Scientist: The target is a lysozyme inhibitor from Enterobacterales, and the starting binder is a nanobody.
Target sequence: MNHVALITVLSLVMAVSPHARAENKVMDITLICENSITADIHYADEQGFIDINSPDGERKIRLHKADIVDKYSIITFYDGSALAKVMFMNGSKLNHFELQIGPHGELNTCKGVR
Starting nanobody sequence: EVQLVESGGGLVQPGGSLRLSCAASGGTISDAIMGWFRQAPGKEREFVAAIRVAYDSTAYADSVKGRFTISADNSKNTAYLQMNSLKPEDTAVYYCAKVNSRGRLDWGQGTLVTVSS

Predicted structure:
């Protein structure tokens, strides 16, 4: 399990919620994507998930892992059936993300709003 | 059902200013993200600006930073886009968007902005 990469990546993309308390740390970011897709990335109590909303419905997929590859970070959500990946360039303004839904899905360009 | 009505579009000369409004009904904006997108002829719809209303937290496309300002007024249930130093490249149909606290996305019908001599 790559806890260091996970914590590092989560720290780069998520701000602590203004409503969070120290004992209930919550990391949230909302992605507004092309094709009327939105996604909420939520991390609290050592658990995380992405909640994807699209015209086709809602999907909630638990956090699986995060990786750092060169200048990019990749957050993978996988529950044994459904897969999503959120990708972004490290050191950016953290307002541009790519969301892939499914192992063969196209990339959806997104803006992050904390 | 949420409805979003944009207004304030029109014809303006380069260097001019316009203020777009997006009045929401059927749901409050206070716990939502309000956004503006635009679509120029022959191009895909692109992000312009967004605000998380509760926190006054904003995000902008690089192409509009320093020129455009998004804001919201909870008492009028309305979001605004102040557009300054307009360029011909800003010509597009501007769409308001609302993302509620559960992630539901709603769109307005759009308002045309034309920047031309």
């Amino acid at each position: 399990m790559n806890h260091v990469a996970l914590i590092t990546v989560l720290s780069l993309v998520m701000a602590v919620s203004p409503h969070a308390r120290a004992e209930n740390k919550v990391m949230d970011i909302t992605l507004i994507c092309e094709n009327s897709i939105t996604a909420d990335i939520h991390y609290a109590d050592e658990q995380g998930f992405i909640d994807i909303n699209s015209p086709d419905g809602e999907r909630k997929i638990r956090l699986h892992k995060a990786d750092i590859v060169d200048k990019y970070s990749i957050i993978t959500f996988y529950d044994g059936s459904a897969l999503a990946k959120v990708m972004f360039m490290n050191g950016s303004k953290l307002n541009h993300f790519e969301l892939q839904i499914g192992p063969h899905g196209e990339l959806n360009t997104c803006k992050g709003v904390r | 059902e949420v409805q979003l009505v944009e207004s304030g579009g029109g014809l303006v000369q380069p260097g001019g200013s316009l203020r777009l409004s997006c009045a929401a009904s059927g749901g409050t904006i206070s716990d939502a993200i309000m956004g503006w997108f635009r679509q120029a002829p022959g191009k895909e719809r692109e992000f312009v600006a967004a605000i998380r209303v509760a926190y006054d937290s904003t995000a902008y496309a690089d192409s509009v930073k320093g020129r455009f300002t998004i804001s919201a007024d909870n008492s009028k249930n309305t979001a605004y886009l102040q557009m300054n130093s307009l360029k011909p490249e800003d010509t597009a149909v501007y769409y308001c968007a609302k993302v509620n606290s559960r992630g539901r996305l709603d769109w307005g019908q759009g308002t045309l902005v034309t920047v031309s001599s």
Every structure and every verdict on binding discussed here is computed, and none has been measured. The first mutant has two mutations in the first CDR loop, counting residues straight along the chain: threonine in place of Asp31 and valine in place of Ile33. How does it fare?

Colleague: It ranks far worse than the parent, which here is the starting design. In the parent, the binder's Ile33 packs against the target's Thr30 and Val113, while Asp31 has no steady contact. For the mutant, the prediction no longer settles on a way of docking, so there are no new contacts to read. Valine is slightly smaller than isoleucine and may fill that spot less well, but the two mutations came together and can't be separated. The parent stays.

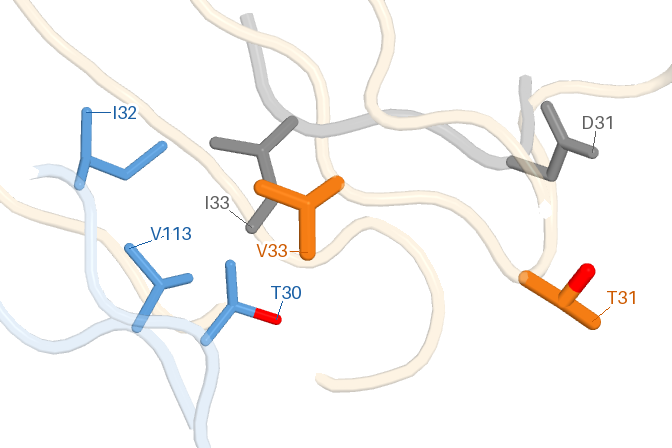
Threonine in place of Asp31 and valine in place of Ile33, with the old side chains gray, the new ones orange and the target's Thr30, Ile32 and Val113 blue. Here and below, any dashes link polar atoms that lie close in one sampled model; only those that persist from model to model count as bonds in the text.

Scientist: Next, the second CDR loop: histidine in place of Arg52 and asparagine in place of Tyr55.

Colleague: A large predicted loss. In the parent, Arg52 is the busiest residue of the interface. Its side chain hydrogen-bonds to the target's Thr30 and to the backbone of Val113 and Arg114, and it also packs on Arg114. Tyr55 lies against Pro18 and His19. With both replaced, no dependable docked arrangement emerges. Histidine is shorter than arginine and probably can't cover the same set of partners, though the loss of Tyr55 may matter too. The parent is unchanged.

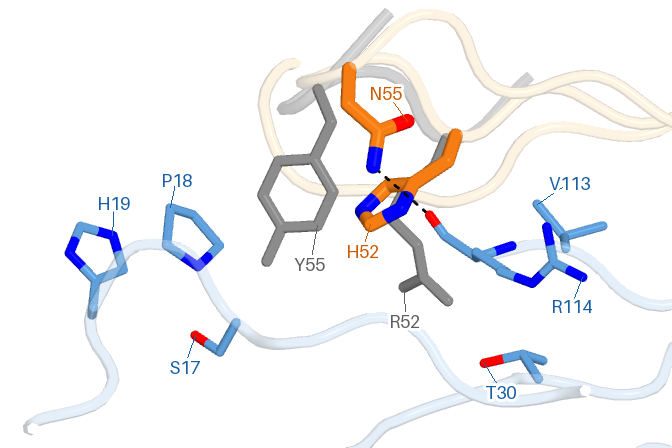
Histidine in place of Arg52 and asparagine in place of Tyr55, near the target's Ser17, Pro18, His19, Thr30, Val113 and Arg114.

Scientist: Now Arg52 again, this time with a partner in the third CDR loop: threonine in place of Arg52 and serine in place of Leu105.

Colleague: This mutant is expected to hurt binding badly, and the starting design remains the parent. Threonine is too short to be likely to replace Arg52's bonds to Thr30, Val113 and Arg114. Leu105 packs on the target's Ser36 and Thr38, and serine offers much less nonpolar surface there. The docked pose is lost again, and the pair doesn't show which mutation costs more.

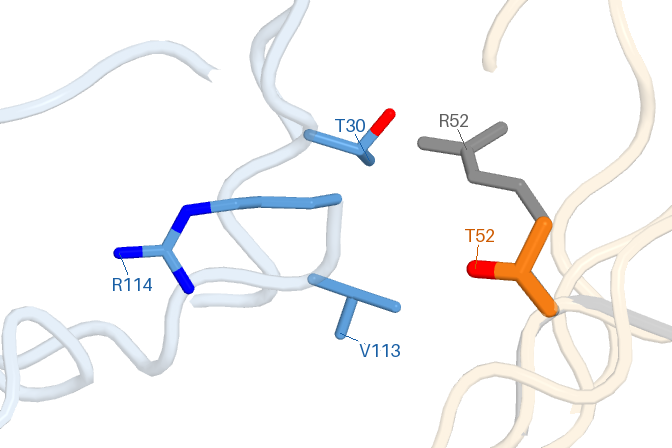
Threonine in place of Arg52, laid onto the parent's pose, with the target's Thr30, Val113 and Arg114.

Scientist: A single mutation, then, in the third loop: tyrosine in place of Arg102.

Colleague: It ranks worse, a plain loss but not a collapse. Arg102 holds the target's Asn53 through a hydrogen bond from its own backbone, and Tyr102 keeps exactly that bond. The contacts therefore don't explain the predicted drop. The parent carries on as before.

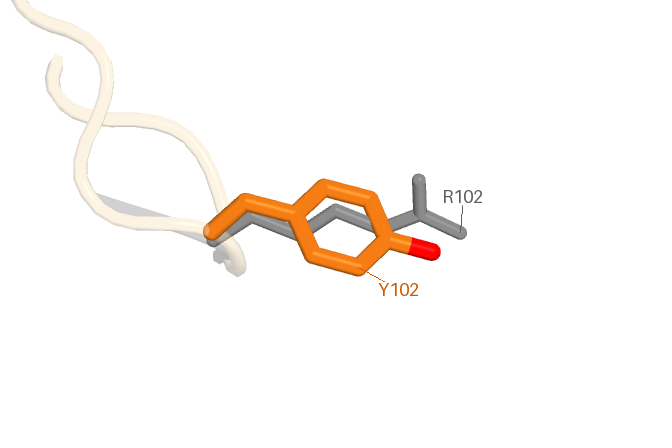
Tyrosine in place of Arg102, with no target residue close enough to be drawn.

Scientist: Two more in that loop: threonine in place of Val99 and serine in place of Gly103.

Colleague: Far worse, by prediction, so neither mutation is carried forward. Val99 packs on the target's Ile32 and Thr38, and Gly103 makes a backbone hydrogen bond to Thr38. The mutant has no reliable pose, so the fate of those contacts is unknown. Threonine is about valine's size but more polar, which may suit Ile32 less. Serine at 103 could equally be involved.

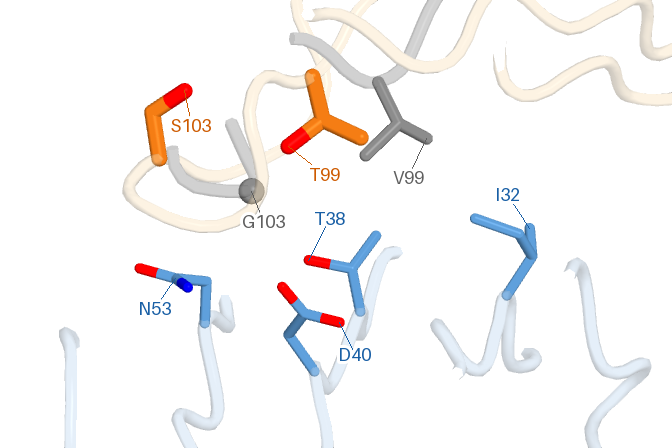
Threonine in place of Val99 and serine in place of Gly103, near the target's Ile32, Thr38, Asp40 and Asn53.

Scientist: What about aspartate in place of Ala50, at the start of the second loop?

Colleague: A large predicted loss, and this time a single mutation accounts for it. Ala50 makes only light contact with the target's Ile32 and Val113, yet the mutant loses its docked pose altogether. The likely reason is that a charged, larger side chain is a poor match for two nonpolar neighbors. A residue can matter for what it keeps out, even when it contributes little contact itself. The parent is still the starting design.

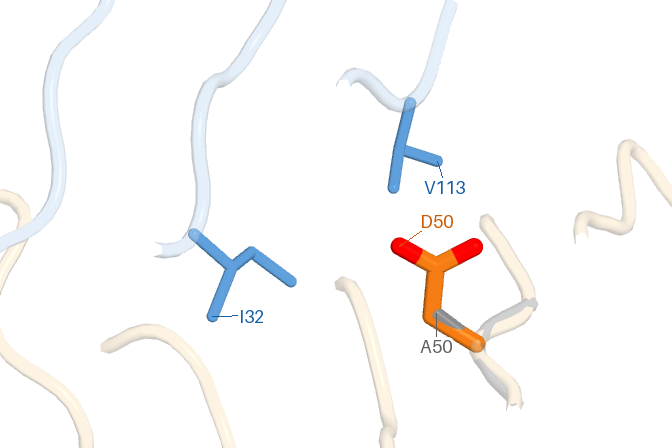
Aspartate in place of Ala50, laid onto the parent's pose, with the target's Ile32 and Val113.

Scientist: Another pair: tyrosine in place of Arg52 and valine in place of Leu105.

Colleague: It ranks far worse, and the pose is lost once more. Tyrosine is large, but it lacks arginine's positive charge and several hydrogen-bonding groups, so it probably can't stand in for Arg52 against Thr30, Val113 and Arg114. Valine is also smaller than leucine where Leu105 meets Ser36 and Thr38. Again the blame can't be divided, and the parent stands.

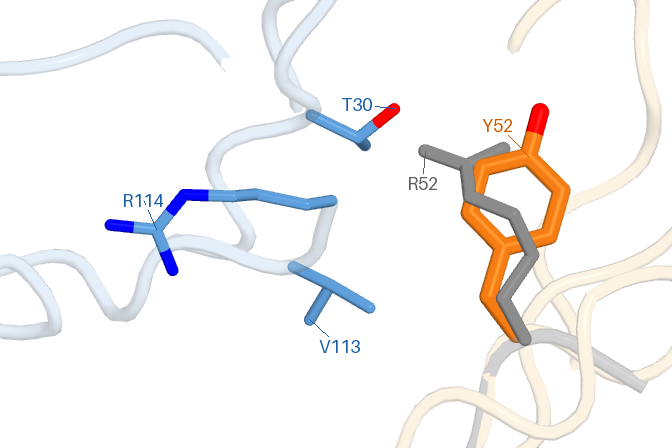
Tyrosine in place of Arg52, laid onto the parent's pose, with the target's Thr30, Val113 and Arg114.

Scientist: Back to position 102, with glycine in place of Arg102.

Colleague: That is expected to hurt, plainly though not drastically. As with tyrosine, the backbone hydrogen bond to the target's Asn53 survives, so the listed contacts give no reason for the loss. In this version of the binder, both replacements for Arg102 rank below it. The parent keeps its arginine.

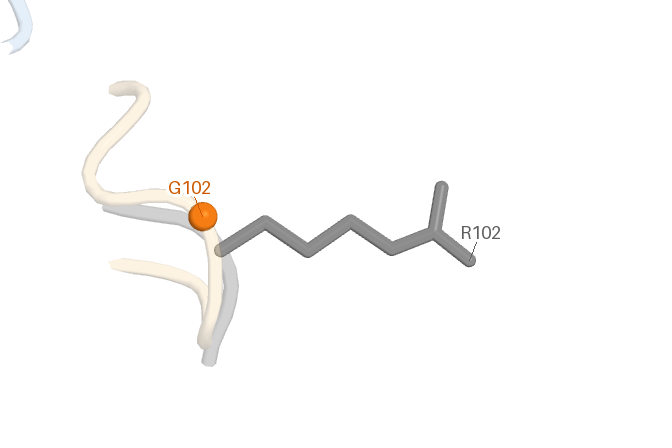
Glycine in place of Arg102, with no target residue close enough to be drawn.

Scientist: In the second loop, arginine in place of Tyr55?

Colleague: A predicted gain, and this mutant becomes the new parent. Tyr55 packed on the target's Pro18 and His19. Arg55 instead forms a salt bridge with Asp28 and a side-chain hydrogen bond to the backbone of Arg114. Ser57 gives up its own bond to that backbone. The probable benefit is charge: a positive side chain now meets a negative residue of the target.

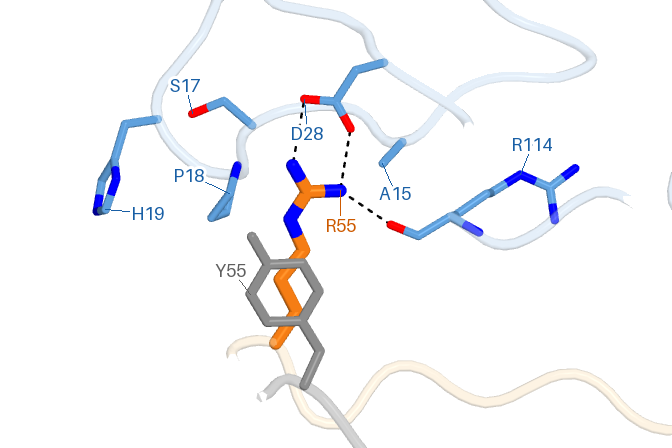
Arginine in place of Tyr55, near the target's Ala15, Ser17, Pro18, His19, Asp28 and Arg114.

Scientist: With Arg55 in place, take its neighbor: valine in place of Ser57.

Colleague: The mutant ranks worse. Ser57 touches the target's Val113 and Arg114 only lightly, and Val57 does the same, so the contacts barely register a change. One possible reason is that valine gives up serine's polar group beside a polar, charged stretch of the target. The parent with Arg55 and Ser57 is kept.

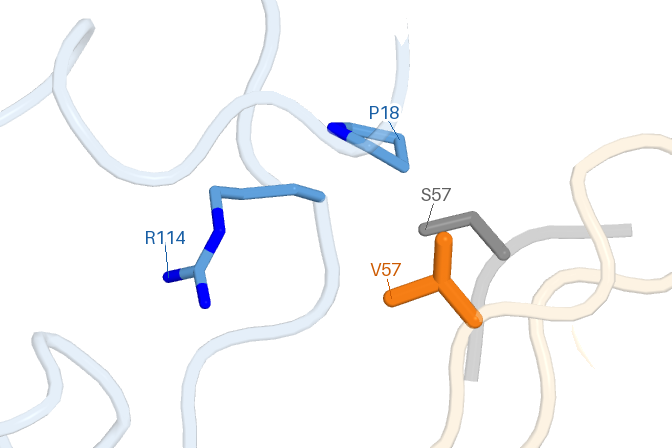
Valine in place of Ser57, near the target's Pro18 and Arg114.

Scientist: Then two mutations in the third loop: lysine in place of Val99 and threonine in place of Ser101.

Colleague: Binding is predicted to improve, and both mutations are carried forward. Val99 packed on the target's Ile32 and Thr38. Lys99 packs on Thr30 and Thr38 and adds a salt bridge with Asp40. Residue 101 only grazes Asp40 before and after. Nearby, Arg102 gains a backbone hydrogen bond to Asp40 and packs on Asp40 and Phe49, while Gly103 loses its backbone bond to Thr38. Lysine's charge opposite Asp40 is the likeliest help, but threonine's share isn't isolated.

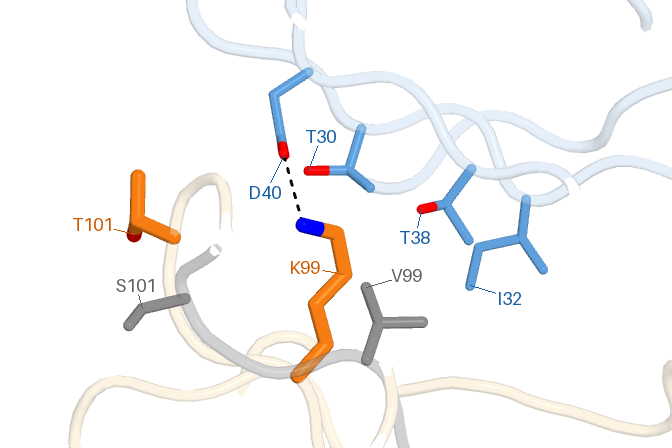
Lysine in place of Val99 and threonine in place of Ser101, near the target's Thr30, Ile32, Thr38 and Asp40.

Scientist: From that new parent, return to the first loop: serine in place of Ile33.

Colleague: Far worse in the predictions, with no trustworthy pose left. Ile33 was packing on the target's Thr30 and Val113. Serine is small and polar, so it probably can't supply the nonpolar bulk that this spot uses. This mutation came alone, so the loss belongs to position 33. The parent keeps isoleucine.

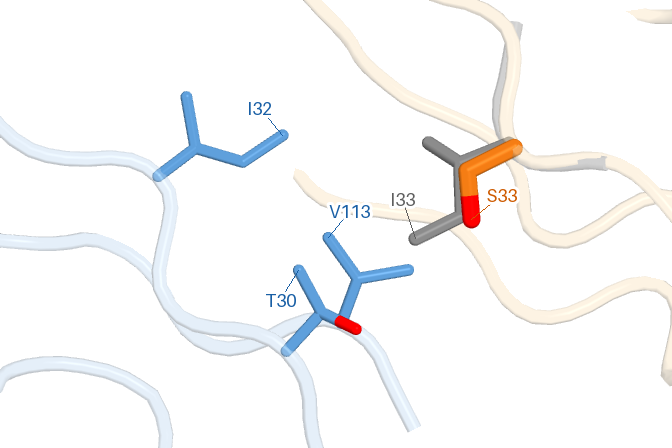
Serine in place of Ile33, laid onto the parent's pose, with the target's Thr30, Ile32 and Val113.

Scientist: Position 102 again, now beside Lys99 and Thr101: tyrosine in place of Arg102.

Colleague: Here it ranks better, and it becomes the parent. The same mutation was a predicted loss in the starting design, so its value depends on its surroundings. In the current parent, Arg102 packs on the target's Asp40, Phe49 and Asp51 but sits close to Lys60, which has the same charge. Tyr102 keeps that packing and the backbone hydrogen bonds to Asp40 and Asn53, and it adds a hydrogen bond to His42. Gly103 also gains a backbone bond to Asn53. Relief from the like charge is a plausible reason.

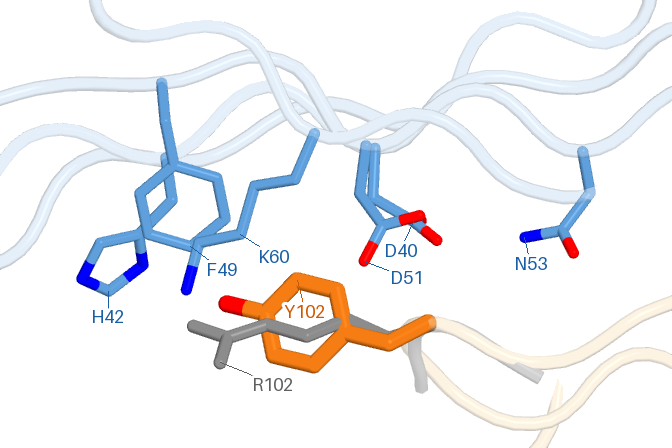
Tyrosine in place of Arg102, near the target's Asp40, His42, Phe49, Asp51, Asn53 and Lys60.

Scientist: And tyrosine at position 99 as well, in place of Lys99?

Colleague: That is a large predicted loss. Tyr99 still packs on the target's Thr30, Thr38 and Asp40, but the salt bridge with Asp40 is gone. Tyr102 also loses its backbone bond to Asp40, its packing there and its bond to His42. Ser57 regains a side-chain bond to the backbone of Arg114, which evidently doesn't make up for it. Tyrosine has no positive charge to offer Asp40, and that probably matters most. Lys99 stays in the parent.

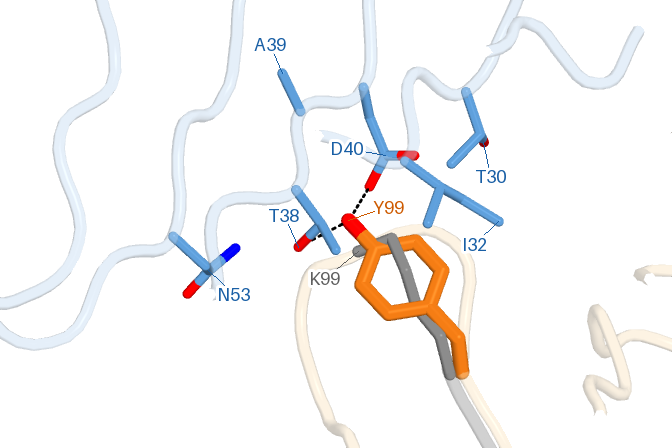
Tyrosine in place of Lys99, near the target's Thr30, Ile32, Thr38, Ala39, Asp40 and Asn53.

Scientist: Next, a pair across two loops: leucine in place of Ala50 and tyrosine in place of Gly103.

Colleague: Ranked far worse, with the docked pose lost. Ala50 touches the target's Val113 lightly, and Gly103 makes its backbone bond to Asn53. Both replacements are much bulkier, so crowding is a reasonable guess, but the pair doesn't say where. The parent is unchanged.

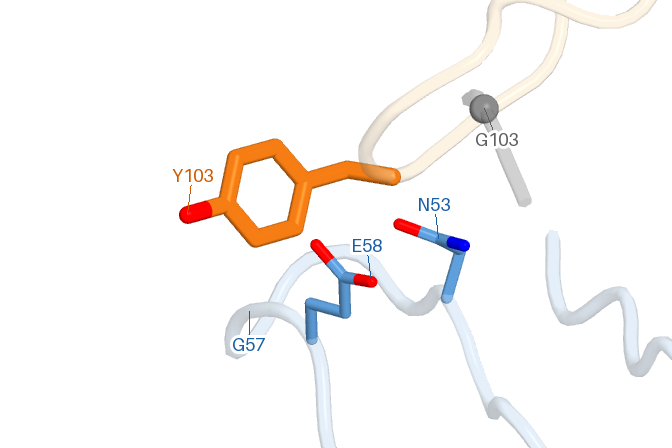
Tyrosine in place of Gly103, laid onto the parent's pose, with the target's Asn53, Gly57 and Glu58.

Scientist: How about asparagine in place of Ser57?

Colleague: It ranks about level with the parent, so the parent keeps serine. The contacts do look richer: where Ser57 only brushes the target's Val113 and Arg114, Asn57 packs on Arg114 and hydrogen-bonds to its backbone through the side chain. Nothing in the contacts says why this brings no predicted gain. An extra hydrogen bond in a model is not a guarantee of a better ranking.

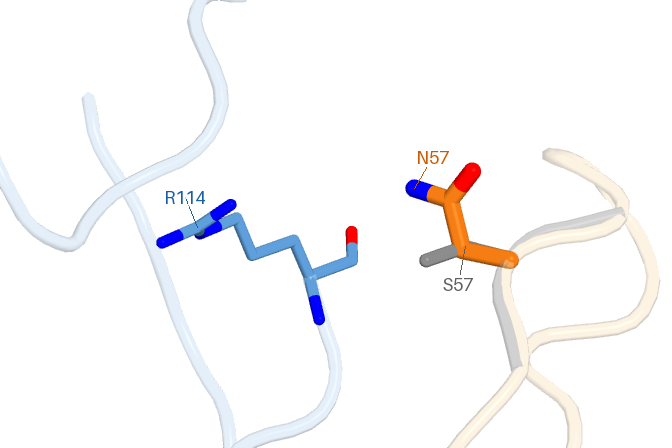
Asparagine in place of Ser57, near the target's Arg114.

Scientist: And glutamine in place of Gly103?

Colleague: No real change is predicted, and glycine remains in the parent. Gly103's backbone bond to Asn53 gives way to light contact with the target's Thr38, Asp40 and Asn53, while Thr101 starts to pack on Asp40. The loss and the gain may roughly cancel. At least one larger, polar residue seems tolerable here.

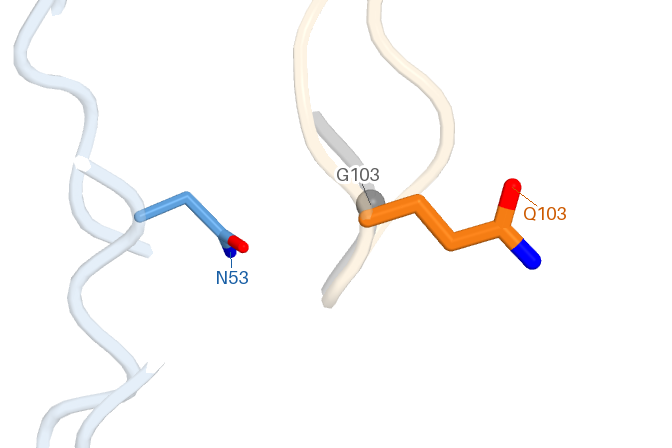
Glutamine in place of Gly103, near the target's Asn53.

Scientist: Then the same position with a partner: arginine in place of Gly103 and phenylalanine in place of Leu105.

Colleague: A predicted gain, so this mutant replaces the parent. Leu105 packed on the target's Thr38, and Phe105 packs on both Ile32 and Thr38. Arg103 touches Asp40 and Asn53 only lightly, in place of glycine's backbone bond to Asn53. Around them, Thr101 packs on Asp40 and Arg104 gains a side-chain bond to the backbone of Ser54, while Tyr102 loses its bond to His42. Phenylalanine's larger nonpolar surface probably helps, but the two mutations weren't separated.

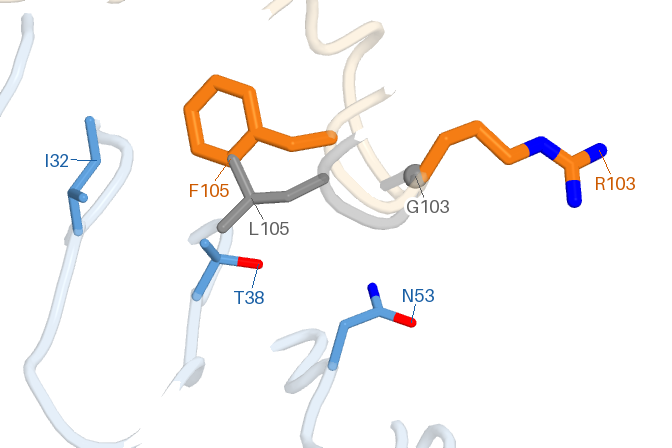
Arginine in place of Gly103 and phenylalanine in place of Leu105, near the target's Ile32, Thr38 and Asn53.

Scientist: Which design comes out on top overall?

Colleague: That last mutant. It is predicted to bind far better than the starting design, and its modelled interface is a confident one. It carries Arg55, Lys99, Thr101, Tyr102, Arg103 and Phe105.
Final nanobody sequence: EVQLVESGGGLVQPGGSLRLSCAASGGTISDAIMGWFRQAPGKEREFVAAIRVARDSTAYADSVKGRFTISADNSKNTAYLQMNSLKPEDTAVYYCAKKNTYRRFDWGQGTLVTVSS

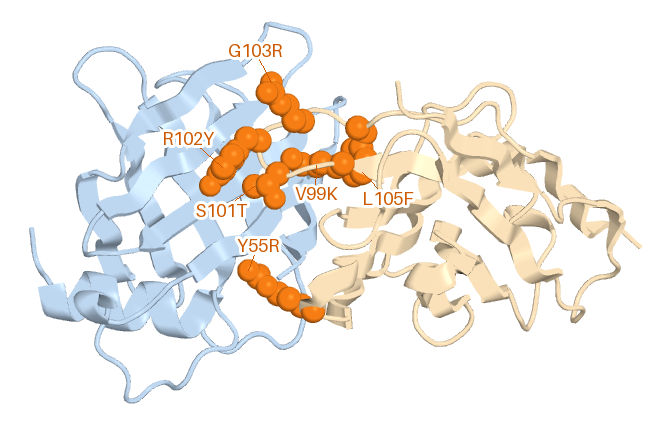
The whole final complex, with the target pale blue, the binder pale orange and the side chains that differ from the start shown as orange spheres.

Scientist: So what does this target want from a binder?

Colleague: The predictions favor a nonpolar core with well-placed charges around it. For the core, they favor isoleucine at 33, against the target's Thr30 and Val113. Serine there is costly on its own, and valine fared badly alongside another mutation. Position 50 is best kept small and nonpolar: aspartate alone is a large loss, and leucine failed in a pair. At 105, a large nonpolar side chain looks right for Ile32 and Thr38. Phenylalanine came with a gain, and serine and valine with losses, but always beside another mutation.

Scientist: And the charges?

Colleague: Arginine at 55 is favored opposite Asp28, and that mutation was tested alone. Lysine at 99 suits Asp40. Tyrosine in its place loses heavily, even though it still packs there. Arg52 bonds to Thr30 and to the backbone of Val113 and Arg114, and it looks worth keeping. Histidine, threonine and tyrosine all failed there, though never as single mutations.

Scientist: Which positions are less settled?

Colleague: Position 102 depends on context: arginine is favored in the starting loop, tyrosine once Lys99 and Thr101 are present. At 57, a polar residue is the safer choice, since serine and asparagine rank level and valine ranks worse. Position 103 accepts glycine or glutamine, and arginine in the winning pair, while serine and tyrosine appeared only in failing pairs. What the predictions warn against is putting a charge beside Ile32 and Val113, trimming the nonpolar contacts, or giving up the positive charge that faces Asp40.